# Mutating a minibinder against a PIN family toxin

A protein surface that mixes exposed leucines with acidic and basic side chains sets a binder an awkward chemical problem. The nonpolar groups offer something to bury, but covering them can also strip water from nearby charges and backbone groups, which then need new partners. The site considered here, made of helices and loops, is such a surface. It belongs to the PIN family toxin component of a toxin-antitoxin system from Chloroflexota, and the binder is a helical minibinder of 65 residues.

Target sequence: MSDKLKAVFDTQIFLRALIKSASVNARITSLEFRNSFVLYISDAIEAEIVEVLNRPRIRSKFPQITDDLVAGTLSDLRQAQRVTVDVVEQVSRDPKDDMFLACAKAAEADYLVSADNDLLVLEQYGSTRIVDAVTFLDVLIRIQENRD

Starting binder sequence: NLNSPEARAKRKALQERIMKEIRRLFKSKNPDYDKIRALEILYRKLDIGQDPDKIEKEFEKVVAQ

Co-folded model of the target and the binder:
């Protein structure tokens, strides 16, 4: 049985990672930790990430988000473990956030990593802990230290 | 031929060199995160089968900066 952590990331984690290379968001999505956890995704989440990263307003505001960087993110999503989501409960104050909770439930994820206060205020959804990127980075560093 | 066993072997070897450099940069006192990002792009281009000789030239340019 696999002992790897299971995580779901909200869309803002990927967007912020591409905006600033020296960010915690960039670090938790980097190749440095590719073997420390399994990313889980649903079709709905992938569709939102693709849509957001290709919005003309976002590309013009952040010209550092190049086609090569977006292609890299999409390659990471294709390697993620995909789950089918049958039910989306209305739990958060923002309905768009409920798809991340549904994915985390379907994946039995250990963590949902989010920058969104509407998700963070929940702290937990079933067995899934809802944490920010800084907290998740600390988890990943501890895992890597235990392997050393 | 980009689909040859030789091209696949070159890609794998180059990815190992790229990851060695990425790990070195992350361990430095002040990591050059832009360089790390450039190296990660090259790594992912090799995943999708791009020409390893072309990527190797780009890798050497990034390392030399």
């Amino acid at each position: 049985m696999s002992d790897k952590l299971k995580a779901v990331f909200d869309t803002q984690i990927f967007l912020r990672a591409l905006i600033k290379s020296a960010s915690v968001n960039a670090r938790i999505t980097s190749l440095e930790f590719r073997n420390s956890f399994v990313l889980y995704i649903s079709d709905a989440i992938e569709a939102e990430i693709v849509e957001v990263l290709n919005r003309p307003r976002i590309r013009s505001k952040f010209p550092q988000i190049t086609d090569d960087l977006v292609a890299g993110t999409l390659s990471d999503l294709r390697q993620a473990q995909r789950v089918t989501v049958d039910v989306v409960e209305q739990v958060s104050r923002d309905p768009k956030d409920d798809m991340f909770l549904a994915c985390a439930k379907a994946a039995e994820a250990d963590y949902l990593v989010s920058a969104d206060n509407d998700l963070l205020v929940l702290e937990q959804y079933g067995s899934t802990r809802i944490v920010d990127a800084v907290t998740f980075l600390d988890v990943l560093i501890r895992i890597q230290e235990n392997r050393d | 031929n980009l689909n040859s066993p030789e091209a696949r072997a070159k890609r794998k070897a180059l990815q190992e060199r790229i990851m060695k450099e990425i790990r070195r940069l992350f361990k430095s006192k002040n990591p050059d995160y832009d360089k790390i990002r450039a190296l990660e792009i090259l790594y992912r281009k090799l995943d999708i089968g791009q020409d390893p000789d072309k990527i190797e030239k780009e890798f050497e340019k990034v390392v030399a900066q």

All the structures and effects described here are computed, with each outcome decided by how a prediction model rates the interface and not by an experiment.

In the starting model, the binder's first helix places Met19 against target Leu31 and Phe26 against target Glu32. Its second helix supplies the rest of the interface, from Tyr33 beside the target's Ser21 loop to Lys45, which forms a salt bridge with target Asp68. Each trial makes a mutation in the parent sequence, meaning the best binder design up to that point.

1. Asp34Glu is expected to make little difference. The binder's aspartate hydrogen bonds to target Ser21, and glutamate makes the same bond. The carboxylate now sits on a side chain that is one methylene longer, a difference this position seems able to absorb. The parent sequence keeps Asp34.

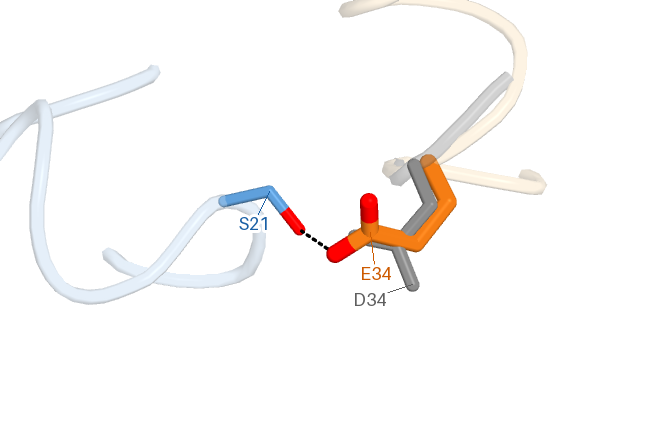
Binder mutation Asp34Glu beside target Ser21, with the old side chain in gray, the new one in orange and the target in blue. The close-ups each come from a single predicted structure, whose polar contacts are dashed; the text goes by what most predictions agree on, which may be fewer bonds.

2. Arg37Trp is expected to hurt badly. From the binder's second helix, arginine hydrogen bonds to the backbone of target Ala17 and Leu18 while resting against Leu18, Ser21 and Leu69. Tryptophan keeps that packing and also reaches target Lys20, but the backbone bonds disappear. A rigid indole probably cannot stand in for a flexible side chain tipped with hydrogen bond donors, however much surface it offers.

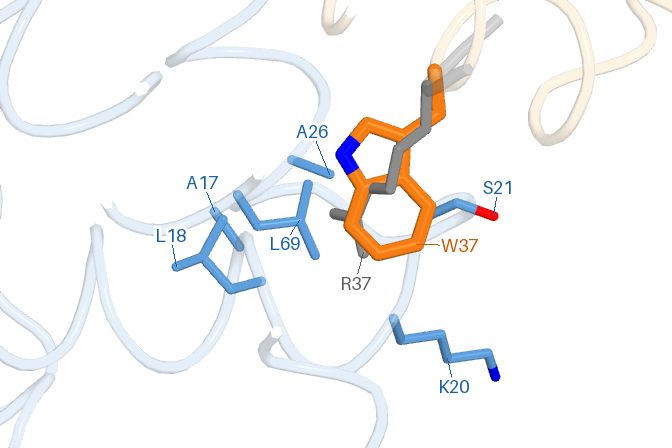
Arg37Trp on the binder, shown with target Ala17, Leu18, Lys20, Ser21, Ala26 and Leu69.

3. With Tyr33Val, the design is expected to be a much weaker binder. The tyrosine lies against Ser21 and Ala22 in a target loop. The valine variant cannot be placed on the target with confidence, so its contacts are unknown. A plausible reading is that a short, branched side chain fails to cover the loop as the broad aromatic ring does.

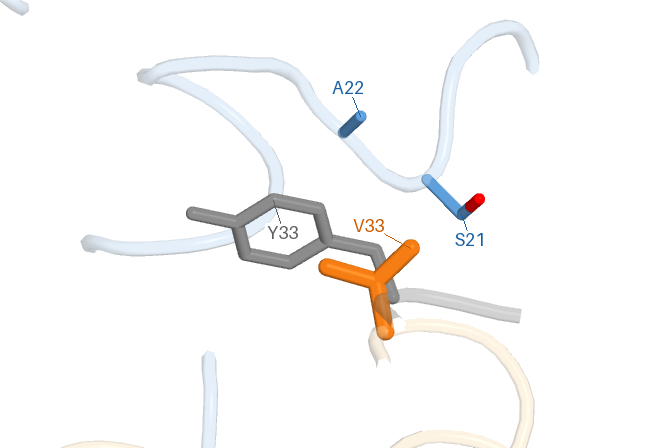
The site of Tyr33Val, next to target Ser21 and Ala22.

4. Phe26Glu leaves predicted binding about where it was. Like the phenylalanine, the new glutamate on the first helix touches target Glu32, though it now brings negative charges together. Binder Arg37 also shifts, giving up its contacts with target Ala17 and Leu18 for a backbone hydrogen bond to Ser21 and packing against Ala26. The contacts do not make clear why these changes cost so little. The mutation is not carried forward.

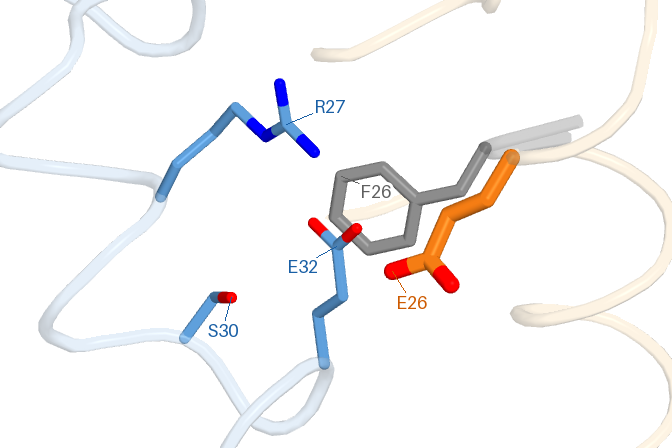
Phe26Glu, with target Arg27, Ser30 and Glu32 drawn around it.

5. Glu40Arg is expected to weaken binding greatly. In the middle of the binder's second helix, glutamate fits against target Ser30 and Leu31 and hydrogen bonds to the Leu31 backbone. Its carboxylate presumably accepts that bond from the backbone NH, a role that arginine, a donor, cannot fill. This remains an inference, since the model finds no reliable arrangement for the mutant complex.

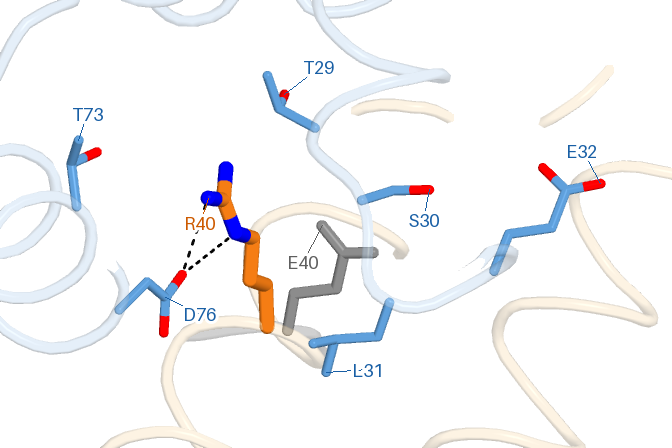
Binder mutation Glu40Arg among target Thr29, Ser30, Leu31, Glu32, Thr73 and Asp76.

6. Ile41Leu is expected to hurt. The binder's isoleucine contacts both Asp68 and Leu69 on a target helix, whereas leucine holds on to Asp68 alone. Binder Arg37 again moves away from target Ala17 and Leu18 toward Ser21 and Ala26, and a new salt bridge from binder Asp47 to target Arg34 does not make up the difference. Because the two side chains are isomers, the position of the branch appears to matter here.

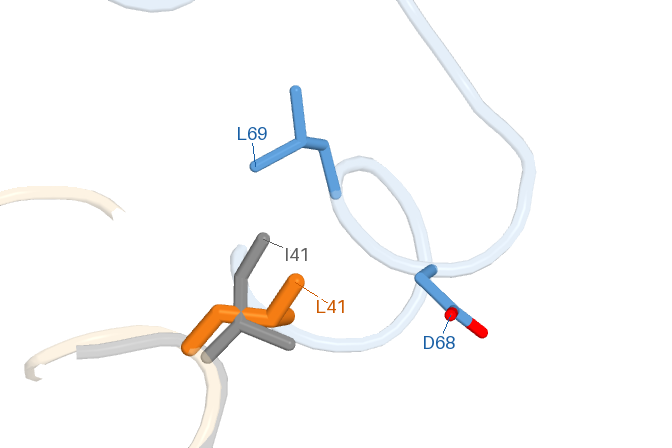
Ile41Leu, facing target Asp68 and Leu69.

7. Glu40Lys is expected to give a far weaker binder. As with arginine, no trustworthy complex emerges to compare with glutamate's fit against target Ser30 and Leu31. Lysine is slimmer than arginine, but it is also positive and cannot accept a hydrogen bond from the target backbone. The bulk of arginine's tip is therefore unlikely to be the whole explanation for trial 5.

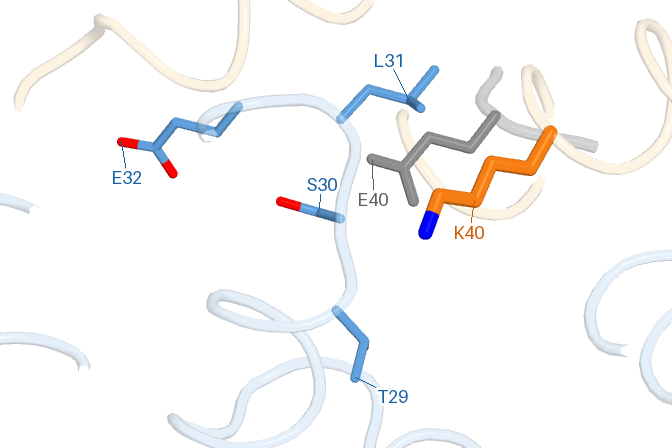
Glu40Lys alongside the target stretch of Thr29, Ser30, Leu31 and Glu32.

8. Arg44Ala is expected to hurt severely. This binder arginine spans separate parts of the target, lying against Leu31 in a loop and Gly72 in a helix while forming a salt bridge with Asp76. The alanine variant has no dependable predicted placement. Alanine suits a helix well, so the likely cause is the loss of arginine's reach, its charge or both.

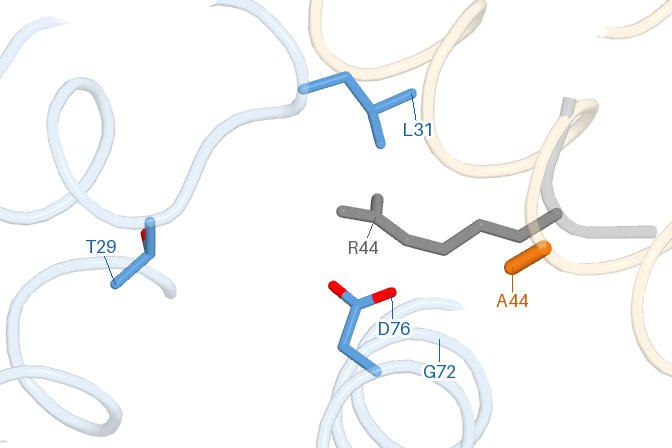
The site of Arg44Ala, with target Thr29, Leu31, Gly72 and Asp76.

9. Ile48Arg is expected to help. The isoleucine, farther along the binder's second helix, has no consistent contact with the target, while arginine extends to target Ala71. No salt bridge appears, so the benefit may come from a longer side chain widening the contact area. Arginine suits the rim of an interface because its stem can pack while its tip stays in water. Arg48 joins the parent sequence.

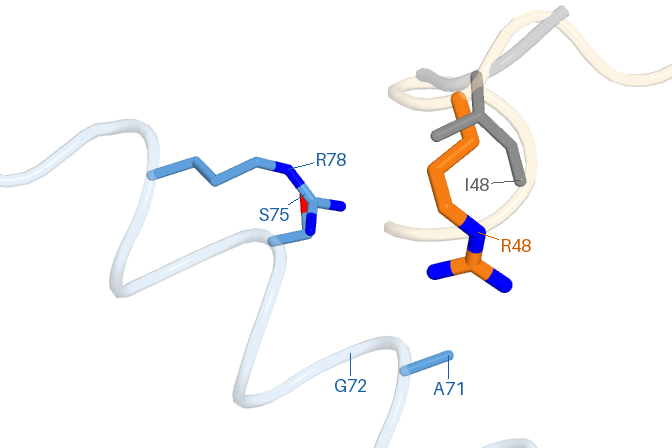
Ile48Arg, opposite target Ala71, Gly72, Ser75 and Arg78.

10. Made in the new parent sequence, Glu40Val is expected to do a great deal of harm. Valine has no polar group to reproduce glutamate's bond to the backbone of target Leu31, and the model cannot settle on how this variant sits. Since a neutral residue fares poorly too, added positive charge cannot explain every result at this position. What the substitutions share is the loss of the carboxylate.

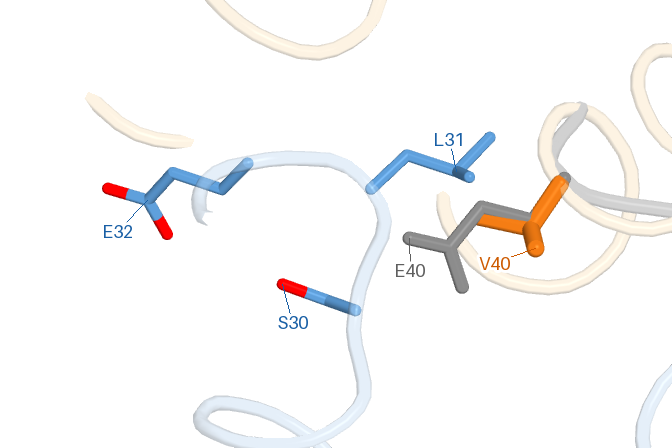
Glu40Val, with the variant laid onto the earlier design's pose near target Ser30, Leu31 and Glu32.

11. Asp34Glu, now tried with Arg48 present, is expected to be roughly neutral. Either acid hydrogen bonds to target Ser21, just as in trial 1. The change several turns along the binder's helix does not seem to have altered what this position tolerates, and Asp34 stays.

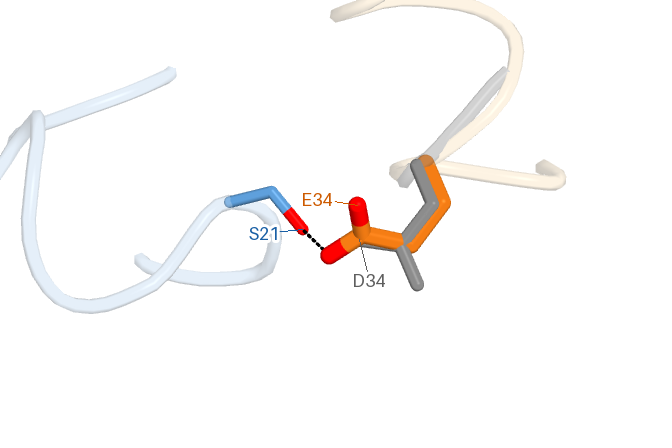
Asp34Glu and the neighboring target residue Ser21.

12. Met19Arg is expected to make a weaker binder. Methionine on the first helix nestles against target Leu31, but arginine only grazes Leu31 and Asn35. Binder Ile22 picks up packing against that leucine, while like charges draw close elsewhere: binder Arg44 to target Arg34, and binder Asp47 to target Asp76. Both the poorer nonpolar fit at position 19 and these repulsions could contribute.

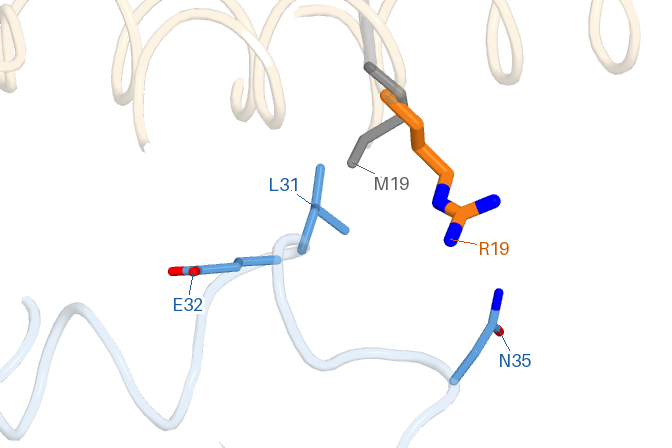
Met19Arg, shown with target Leu31, Glu32 and Asn35.

13. Phe26Arg is expected to produce a stronger binder. Arginine preserves phenylalanine's packing against target Glu32 and adds a salt bridge to it, which apparently outweighs being near the positive charge of target Arg27. Glutamate at this position was about neutral in trial 4, so the site seems to reward a complementary charge without requiring one. The parent sequence now carries Arg26 as well as Arg48.

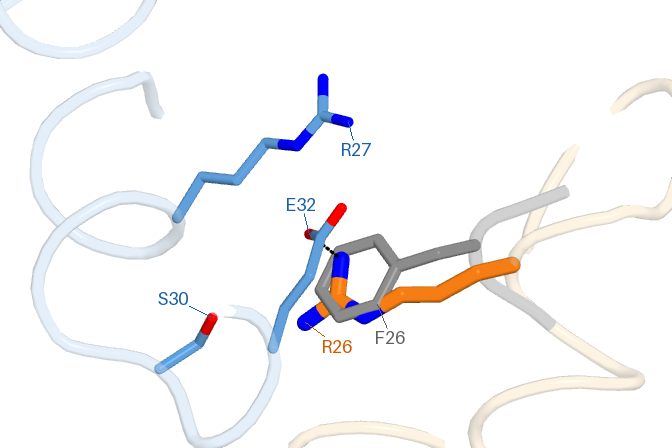
Phe26Arg amid target Arg27, Ser30 and Glu32.

14. Arg48His is expected to hurt. In the current parent sequence, Arg48 lies along target Ala71 and Ser75. The shorter histidine touches Ser75 and hydrogen bonds to it, but no longer reaches Ala71. Elsewhere, binder Arg37 loses its packing against target Leu18, and binder Arg44 loses its bond to the backbone of target Thr29 and its packing against Asp76. The new hydrogen bond seems too little to repay these losses.

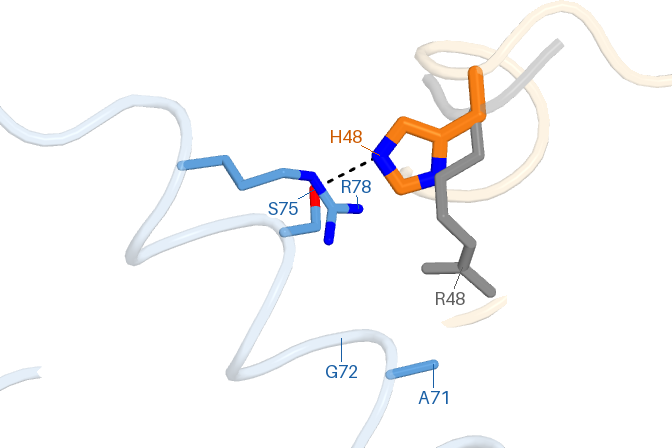
Arg48His beside target Ala71, Gly72, Ser75 and Arg78.

15. A much weaker binder is expected from Ile41Pro. Where isoleucine sits firmly against target Asp68 and Leu69, proline makes only glancing contact with them. Proline also lacks the backbone NH that a helix uses for its own hydrogen bonds, so it may distort the binder helix that bears most of the interface.

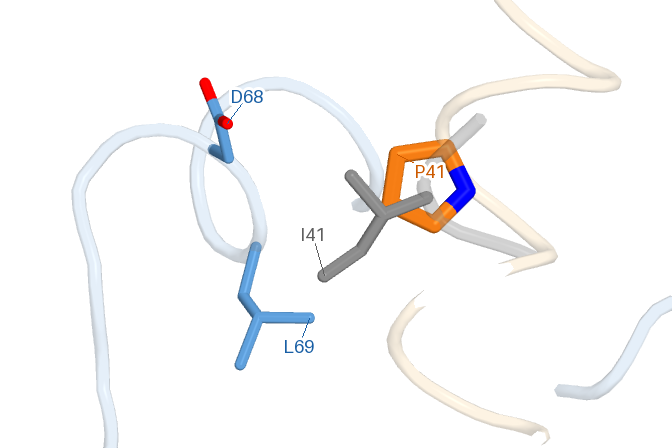
The site of Ile41Pro, with target Asp68 and Leu69.

16. Ile22Val is expected neither to help nor to hurt appreciably. This isoleucine on the binder's first helix only brushes target Leu31, and the smaller valine makes no lasting contact. Binder Arg26 gains a hydrogen bond to target Ser30. There was probably little to lose at so marginal a contact, and the parent sequence retains Ile22.

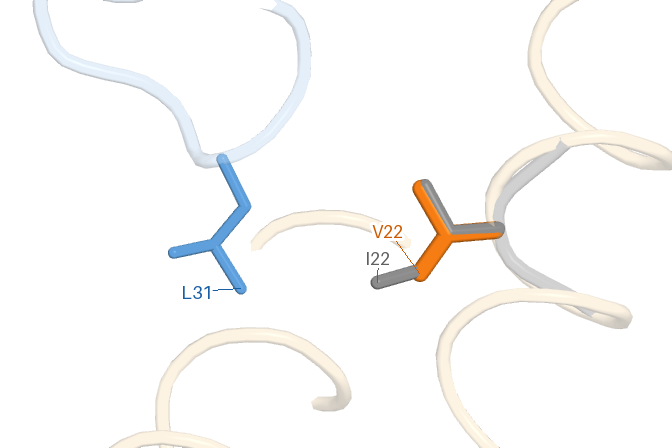
Ile22Val near target Leu31.

The best design overall is the parent sequence established in trial 13, which combines Ile48Arg and Phe26Arg. It is expected to be a much stronger binder than the starting design, and its interface is predicted with confidence.

Final binder sequence: NLNSPEARAKRKALQERIMKEIRRLRKSKNPDYDKIRALEILYRKLDRGQDPDKIEKEFEKVVAQ

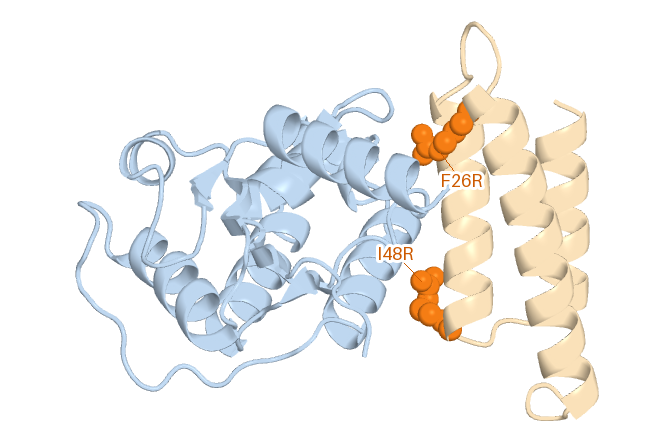
The whole final complex, with the target in pale blue, the binder in pale orange and the side chains from Phe26Arg and Ile48Arg as orange spheres.

For this target, the predictions favor a binder whose second helix combines close packing with hydrogen bonds to the target backbone. On that helix, Glu40 provides an acceptor for the backbone of target Leu31, and Arg37 provides donors for that of target Ala17 and Leu18. Binder Arg44 has the length and charge to pair with target Asp76. Around them, the models prefer tyrosine's broad ring at binder position 33, over target Ser21 and Ala22, and isoleucine's shape at 41, against target Asp68 and Leu69. On the first helix, nonpolar Met19 suits target Leu31.

At the edges, the predictions favor arginine at binder position 26, where it pairs with target Glu32, and at 48, where it reaches target Ala71 and Ser75. Either acid serves at binder position 34, and either isoleucine or valine at 22. Arginine is no general remedy, however, and is expected to hurt at 19 and 40. The other changes the predictions argue against are removing the carboxylate at 40, trading the donors at 37 for aromatic bulk, shortening the side chains at 33, 44 or 48, and putting leucine or proline at 41.